We start with a nanobody that lies across the strands of its target, a C-type lysozyme inhibitor domain-containing protein from Rhodoplanes elegans, touching it with its CDR loops and part of its framework.

Here is the target: MYITASAIVISLVVAAGAQEGQRLSCTGAMIEPTALAKTPQTIQVTVKSGNVSVDAGGKTTDARVVSNNTIQLKFEAGDLVGEYFHYTGQLFIIYPSGHLAQMTCSKK

And here is the starting nanobody: QVQLQESGGGLVQPGGSLRLSCAASGSDSDIIIMGWYRQPPGKQREWVATIVGESLTKYADSVKGRFAISRDNAKNTVYLQMNDLKPEDTAVYYCNAWSDDDASWGQGTQVTVSS

Modelled complex:
């Protein structure tokens, strides 16, 4: 006797975090590596299958999703690392130069 | 108002190690962005490492693989583990934190690497 456990793949295990196609419209500032000055900045972030597209100043960087859960969306490219916090709506990106984007985002 | 106090600097031989600590006080708010900077003799202050939250980290190329930034999960203390120290690492090391629109700086701790 065998159970046809049709693997009820309860992939209902919560798809927690940012959804496919999610767009984040972000405003804030870029902090200089010296930490003495900051400049206004806008960034657009789009979530794509396992990746994130970061558009800043007309430049687009594709980054790999490292973690996507109810707390944060973390992503990296070889050149940068980033984290978006769902609860606060804050986005942080650290560039290899030491520039740091500190942003507040709204979901679109 | 956030206050930062560095400790752990000193005189060390090339190839040696030091661990710097930076304790933040004076705020109930969580401090999300903390970092380390250094000012070598006669040079401008330069970025060393940044930590955002508990695990988002980045390093200047000159220290990558030798330095590690970390943070006490209990609260607002950041560390800089410095290994394989070289004479060019000689500098005053400053802890930094961003709270809203304000940057806070410690007073600095001297690291001297000399034979």
């Amino acid at each position: 006797m065998y159970i046809t456990a049709s693997a009820i793949v309860i992939s209902l295990v919560v798809a927690a975090g940012a959804q496919e196609g999610q767009r984040l419209s972000c405003t804030g500032a870029m902090i200089e590596p010296t930490a003495l000055a900051k400049t206004p900045q806008t960034i657009q972030v789009t979530v794509k299958s396992g990746n994130v597209s970061v558009d800043a100043g007309g430049k687009t960087t594709d980054a790999r999703v490292v973690s996507n859960n109810t707390i944060q969306l973390k992503f990296e490219a070889g050149d940068l690392v980033g984290e978006y916090f769902h609860y606060t709506g804050q986005l942080f990106i650290i560039y290899p130069s030491g520039h740091l984007a500190q942003m507040t985002c709204s979901k679109k | 108002q956030v206050q930062l106090q560095e400790s752990g600097g000193g005189l060390v031989q090339p190839g040696g190690s030091l661990r710097l600590s930076c304790a933040a006080s004076g705020s109930d708010s969580d401090i999300i962005i903390m970092g380390w900077y250094r000012q070598p003799p006669g040079k401008q202050r330069e970025w060393v490492a940044t930590i955002v939250g508990e695990s988002l980290t980045k390093y200047a190329d000159s220290v990558k693989g030798r330095f590690a930034i970390s943070r006490d999960n209990a609260k607002n203390t950041v560390y800089l583990q410095m290994n394989d120290l070289k004479p060019e690492d000689t500098a005053v090391y400053y802890c930094n934190a961003w709270s809203d629109d304000d940057a806070s700086w410690g007073q600095g701790t001297q690291v001297t690497v000399s034979s």

Numbering runs sequentially along each chain, and residues belong to the binder unless I assign them to the target. In CDR1, I32 and I33 rest on target F92. In CDR2, T50, V52, L56 and K58 gather around target I94. CDR3 lays W98 against target I31, A35 and K38, while framework residues Y37 and W105 meet the target loop around A35.

Every structure, and every gain, loss or neutral effect I describe, is a computational estimate rather than a measurement. Each round mutates the current lead, meaning the best design so far.

Round one makes G53->M and T57->I in CDR2, and the pair is computed to be favorable. Glycine had no steady contact, whereas M53 reaches target F85. Position 57 only grazes target V81 and I94 either way. Covering an aromatic ring with methionine is a plausible gain, though neither mutation is tested alone. Both carry forward.

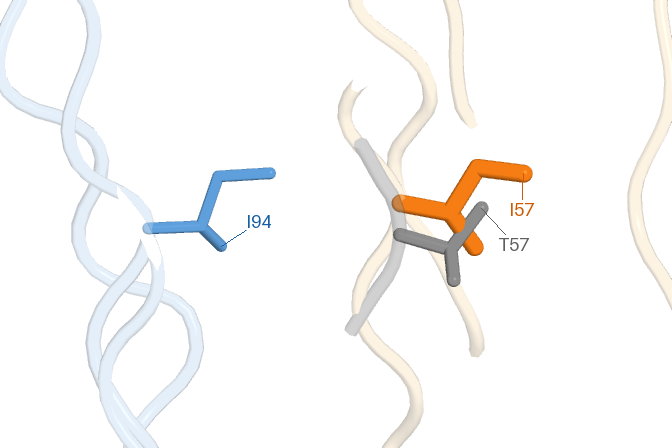
T57->I is shown beside target I94, with the old side chain gray, the new one orange and the target blue. In every panel, a dashed line is a polar contact in that particular model; the discussion ignores those that don't recur across predictions.

Round two combines I32->T, L56->W and W98->Y, one in each CDR, and gives a far poorer predicted binder. No reliable pose emerges, so we know only what is disturbed: I32 on target F92, L56 among target V81, F92 and I94, and W98 against target I31. Tryptophan may be too large for the leucine's place. The current lead stands.

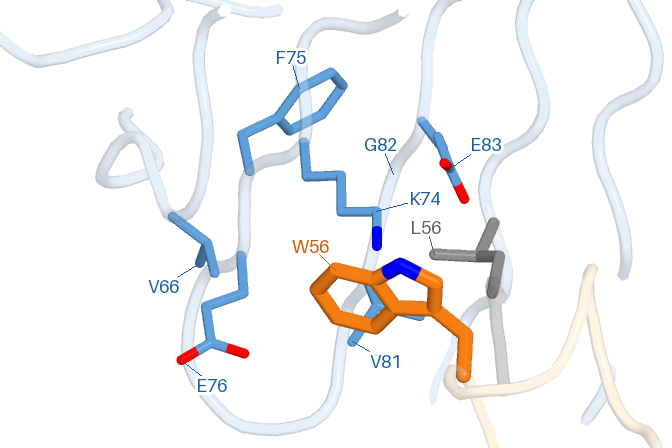
L56->W is shown with target K74, E76, V81 and E83.

Next come I33->M in CDR1 and K58->R in CDR2, which together are computed to be about neutral. Methionine keeps the contacts with target F92, L100 and Q102 and adds target I31. Arginine trades a hydrogen bond to the target backbone at D79 for bonds at G78 and I94. Similar chemistry seems to do a similar job, and neither mutation is kept.

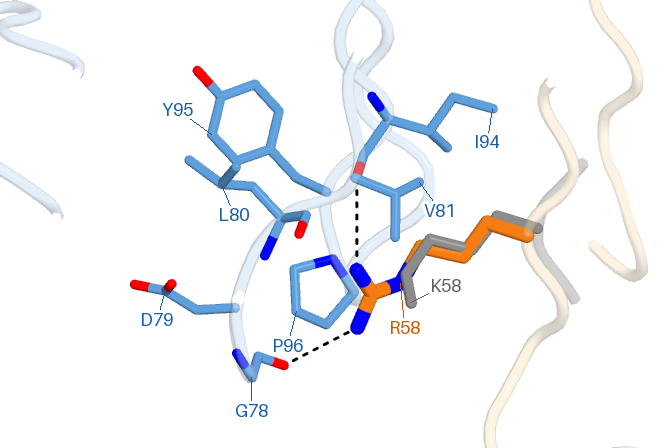
K58->R appears with target G78, D79, V81 and I94 to P96.

In round four, V52->L in CDR2 and D100->N in CDR3 are computed to be strongly unfavorable. The longer leucine touches target I94 as well as F92, and the backbone bond from position 100 moves from target K38 to Q102. The whole pose shifts, and Y37 loses its bond to target P33. Crowding at 52 could be responsible. We drop both.

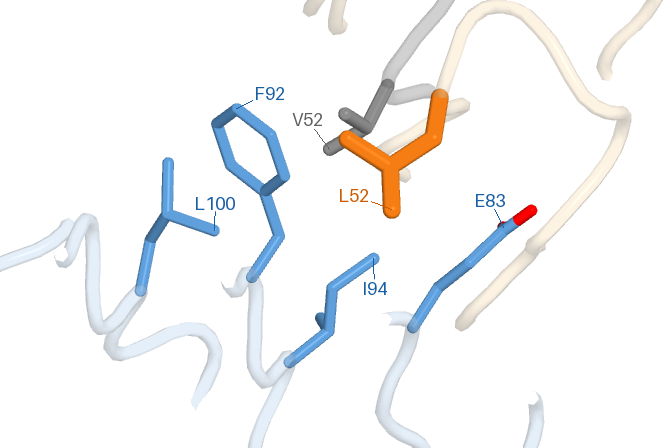
V52->L is drawn among target E83, F92, I94 and L100.

Round five tries I33->L, L56->E and D100->Q across the CDRs. The result is a much poorer predicted binder and is set aside. There is no dependable pose to inspect, but L56 had occupied a largely hydrophobic patch, where burying a carboxylate next to target E83 would probably be costly.

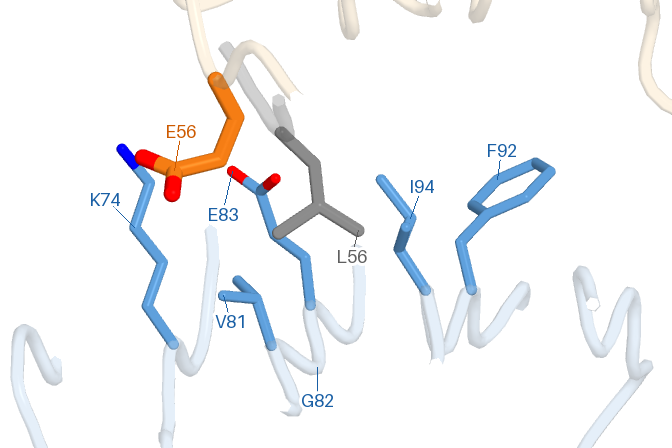
L56->E is shown with target V81, E83, F92 and I94.

With K58->V in CDR2 and W98->Y in CDR3, round six is computed to be highly unfavorable, and the current lead stays. Valine cannot make lysine's bond to the backbone of target D79, and tyrosine offers less ring surface to target I31, A35 and K38. Without a trustworthy pose, we cannot divide the blame.

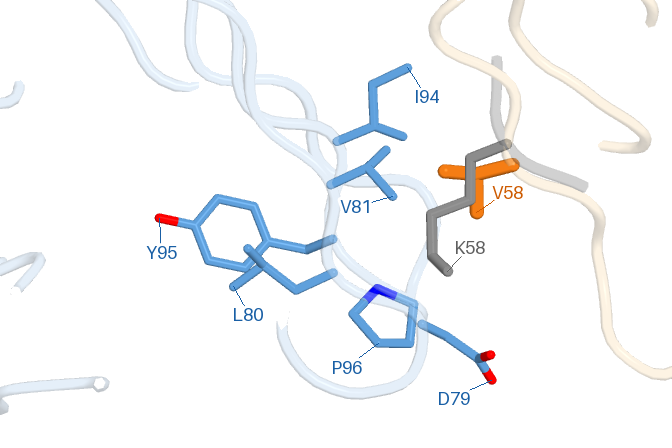
K58->V appears beside target D79, V81 and I94 to P96.

Round seven brings I32->Q in CDR1 and I57->F in CDR2, and yields a better predicted binder. Glutamine still leans on target F92 and adds a hydrogen bond to target Q90, while F57 remains at the fringe. An amide seems well suited to this border between aromatic and polar surface, although the mutations arrive together. This becomes the current lead.

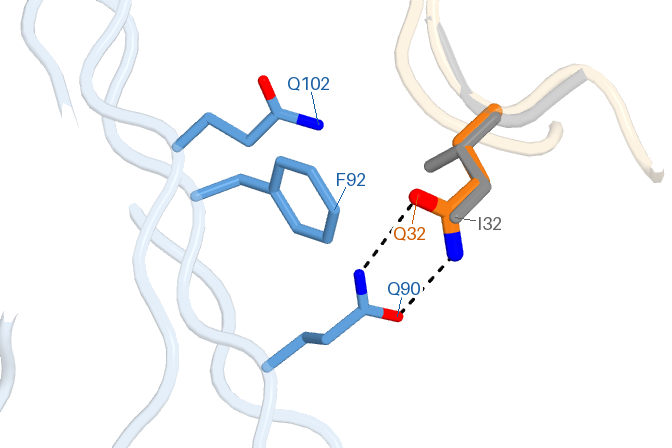
I32->Q is shown with target Q90, F92 and Q102.

Round eight makes F57->I and K58->G in CDR2 with D102->E in CDR3. The set is computed to be favorable and is carried forward. Glycine gives up lysine's contacts with target D79, Y95 and P96, and Y37 loses its hold on target P33 and T34. Meanwhile, framework W47 settles on target I94, and framework K64 forms a salt bridge with target D79. Position 57 stays marginal and 102 has no steady contact, so my inference is that removing lysine lets the framework seat differently.

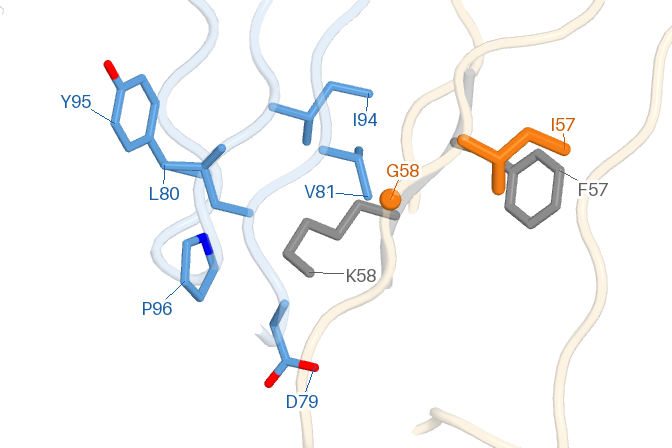
K58->G and F57->I are drawn with target D79, V81 and I94 to P96.

In round nine, S55->T in CDR2 and D101->T in CDR3 leave predicted binding essentially unchanged. T55 preserves serine's hydrogen bonds to target K74 and E83. T101 loses the salt bridge to target K38, while the backbone of D100 picks up a bond to that lysine, perhaps compensating. Neither is adopted.

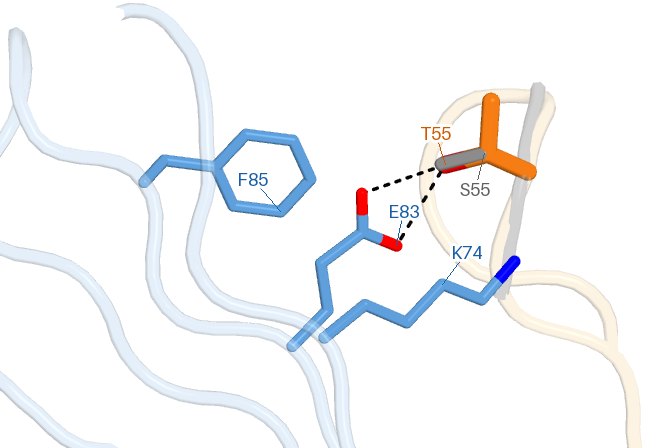
S55->T appears with target K74, E83 and F85.

Round ten pairs V52->A in CDR2 with D101->T and is computed to be roughly neutral, so the current lead holds. Alanine still reaches target F92, and Q32 and M53 now touch that ring too. Q32 switches its hydrogen bond from target Q90 to Q102. These gains may offset losing the salt bridge to target K38 and the bond from S55 to target E83.

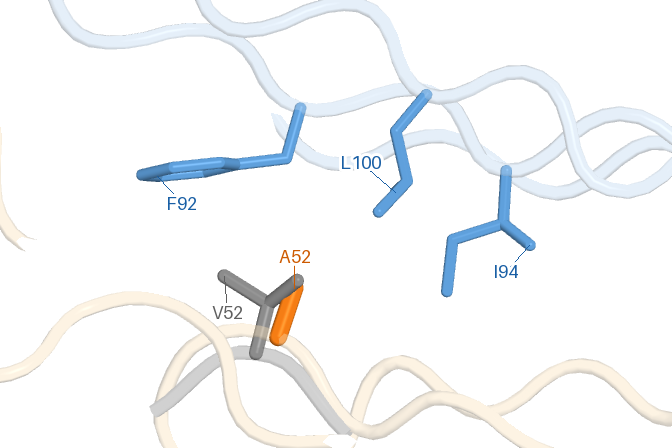
V52->A is shown against target F92, I94 and L100.

Now we take I57->H and G58->D in CDR2 with W98->Y in CDR3. This is a poorer predicted binder, and we leave it behind. H57 stays peripheral, while D58 brings a negative charge against hydrophobic target V81 and I94. Y98 keeps target I31 but exchanges target A35 and K38 for L36, and Y37 and W105 also lose target A35. Every variant with Y98 has fared badly, which suggests a need for the larger ring without isolating it.

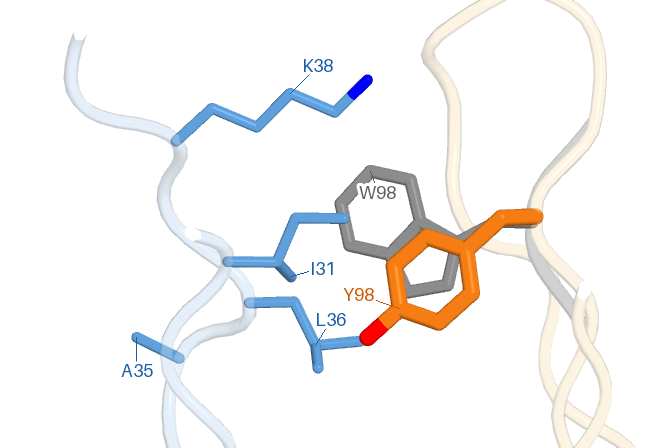
W98->Y is drawn with target I31, A35, L36 and K38.

Round twelve puts S55->R, I57->V and G58->Q into CDR2 and is computed to be unfavorable. R55 forms a salt bridge with target E83 but loses the backbone bond to target K74, and V57 hardly touches anything. Q58 recovers much of what lysine once contacted, while W47 comes off target I94. A side chain at 58 may compete with the framework for room. Nothing is kept.

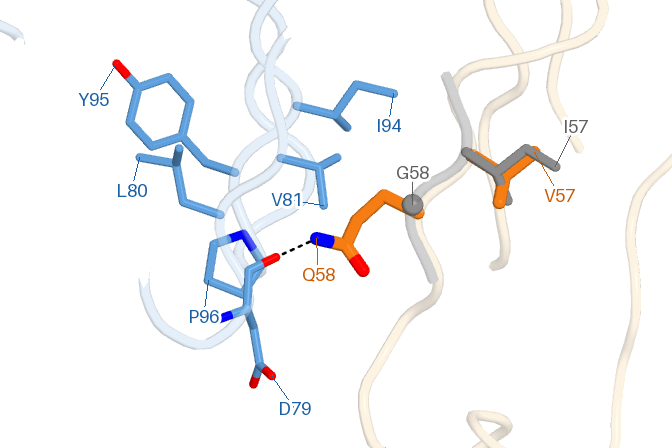
G58->Q and I57->V appear with target D79, V81 and I94 to P96.

Round thirteen combines V52->A in CDR2 with S99->T and D100->R in CDR3, giving a better predicted binder. Positions 99 and 100 had no steady partners. Now the backbone of T99 bonds to target Q102, and R100 bonds to target T104. A52 stays on target F92, and Q32 again turns toward target Q102. Since A52 appeared earlier in a neutral pair, the new CDR3 bonds along this polar strand are the likelier explanation. All three join the current lead.

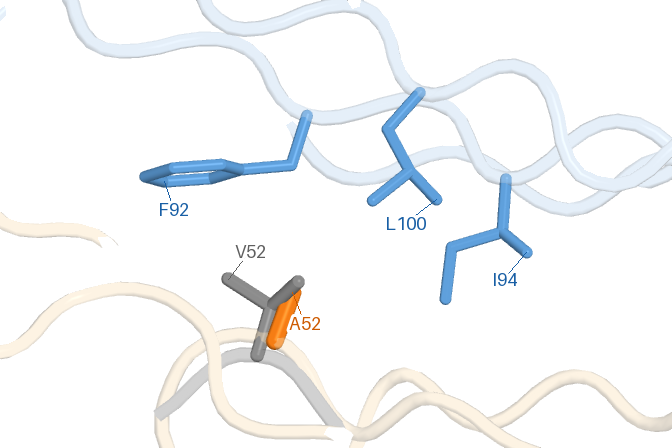
V52->A is drawn beside target F92, I94 and L100.

For round fourteen we have I33->Q, T50->N and D101->G, one per CDR, and they are computed to be very unfavorable. Q33 bonds to target Q102 but leaves target F92, and N50 only brushes target I94 and L100, where threonine sat firmly. G101 retains the backbone bond to target K38. Poorer coverage of the hydrophobic center probably explains the loss, and the set is discarded.

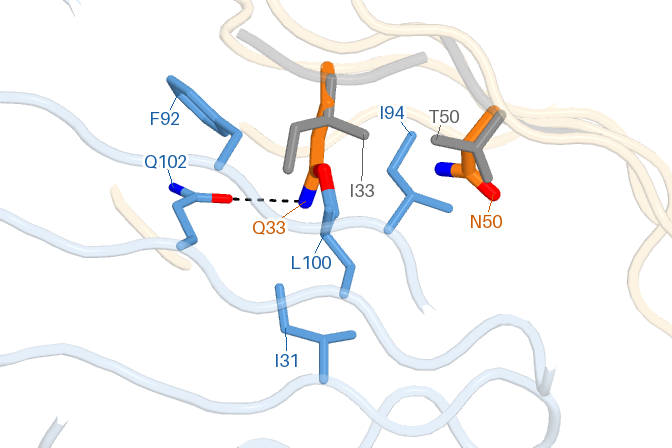
I33->Q and T50->N are shown with target F92, I94, L100 and Q102.

G58->R in CDR2 and T99->I in CDR3 follow, producing a far poorer predicted binder that we do not keep. Arginine lies along target I94, Y95 and P96, much more contact than glycine made. However, I99 loses the backbone bond to target Q102, and T50 slips off target L100. Filling the space at 58 again brings no evident reward, though either mutation could carry the cost.

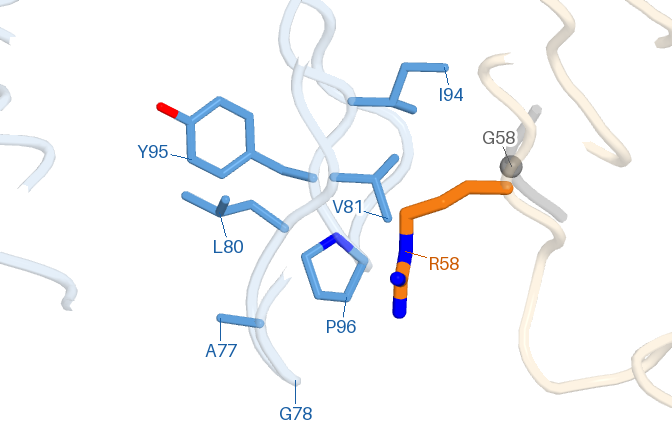
G58->R appears with target V81, I94, Y95 and P96.

Round sixteen makes T50->V and S55->A in CDR2 with T99->L in CDR3. The combination is computed to be unfavorable, leaving the current lead in place. Valine keeps threonine's contacts with target I94 and L100, and leucine preserves the backbone bond to target Q102. The visible loss is at 55, where alanine lacks a hydroxyl and no longer bonds to target K74, making it a reasonable suspect.

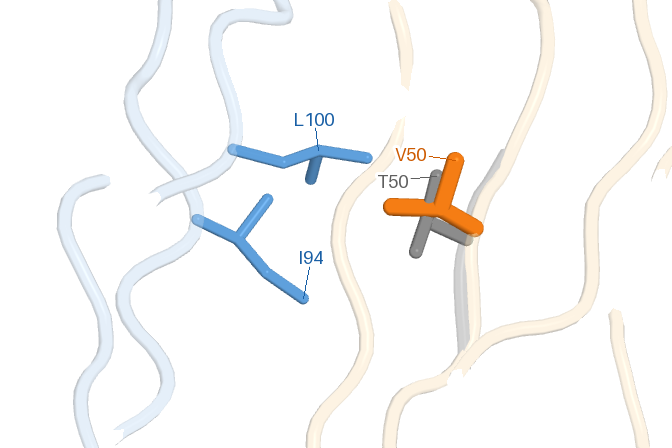
T50->V is drawn with target I94 and L100.

In round seventeen, L56->I in CDR2 with N96->L and W98->Q in CDR3 makes a much poorer predicted binder. Isoleucine covers most of leucine's patch, exchanging target G82 for F85, and position 96 only skims target A35 before and after. Q98 holds target I31 but loses target A35 and K38, again suggesting that the broad indole matters. None carries forward.

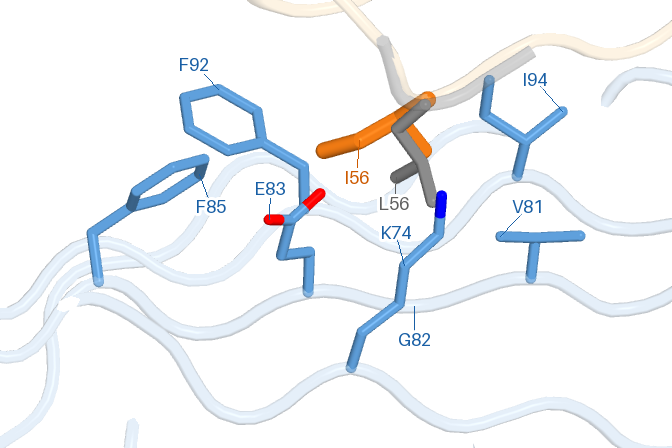
L56->I is shown among target V81, G82, E83, F85, F92 and I94.

Round eighteen tests Q32->M in CDR1 with T99->I in CDR3, and the pair is computed to be unfavorable. Methionine stays on target F92, but both positions lose their hydrogen bonds to target Q102. D101 regains its salt bridge with target K38, apparently without making up the difference. We stay with the current lead.

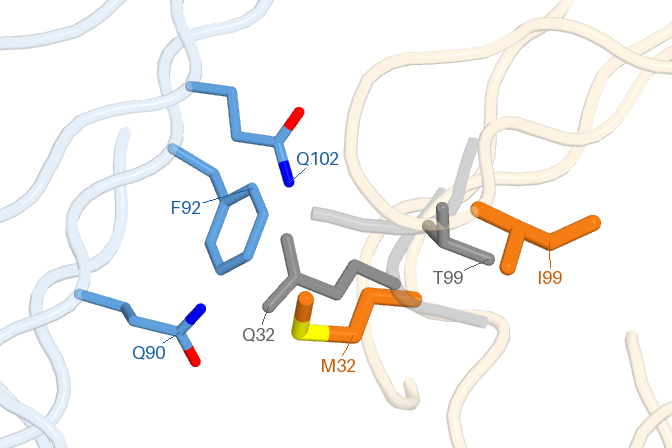
Q32->M and T99->I appear with target Q90, F92 and Q102.

Round nineteen introduces L56->K in CDR2 and N96->G in CDR3, and the design is a far poorer predicted binder. Lysine abandons target F92 and I94 for a salt bridge with target E76, while G96 loses an already faint contact. The pose shifts, taking Q32 and I33 off target Q102. A new ion pair seems a poor substitute for leucine's packing, and both mutations are rejected.

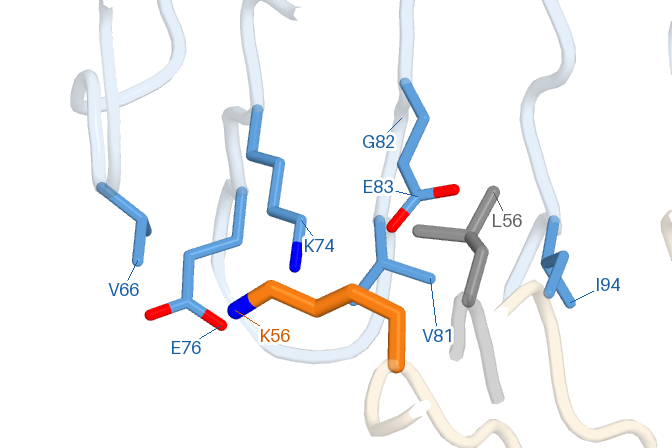
L56->K is drawn with target K74, E76, V81, E83 and I94.

The best design overall is therefore the one from round thirteen, a far better predicted binder than the start, with a confidently modelled interface. It carries I32->Q, V52->A, G53->M, T57->I, K58->G, S99->T, D100->R and D102->E.

Its sequence is: QVQLQESGGGLVQPGGSLRLSCAASGSDSDIQIMGWYRQPPGKQREWVATIAMESLIGYADSVKGRFAISRDNAKNTVYLQMNDLKPEDTAVYYCNAWTRDEASWGQGTQVTVSS

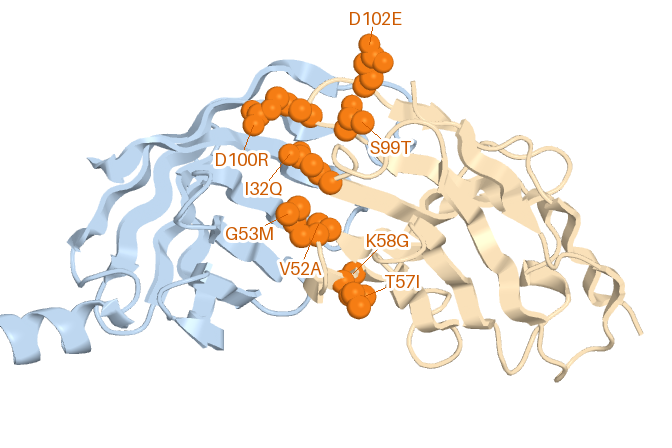
The whole final complex shows the target in pale blue and the binder in pale orange, with side chains that differ from the start as orange spheres.

So what does this target want? Because the mutations came in groups, each preference is an inference. The predictions favor close, uncharged cover over target V81, F85, F92 and I94: leucine at 56, a hydrophobic residue at 33, threonine at 50, a small side chain at 52 and methionine at 53. They favor glycine at 58, with W47 on target I94 and K64 beside target D79, and tryptophan at 98 across target I31, A35 and K38.

Around that center, they favor hydrogen bonds: glutamine at 32 and the backbone of T99 to target Q102, arginine at 100 to target T104, and a small hydroxyl residue at 55 near target K74. The salt bridge from 101 looks dispensable. They disfavor designs with charge or great bulk at 56, leucine at 52, amides at 33 and 50, a larger hydrophobic residue at 99 or a smaller residue at 98. Above all, they favor adding polar contacts at the rim while keeping the hydrophobic center covered.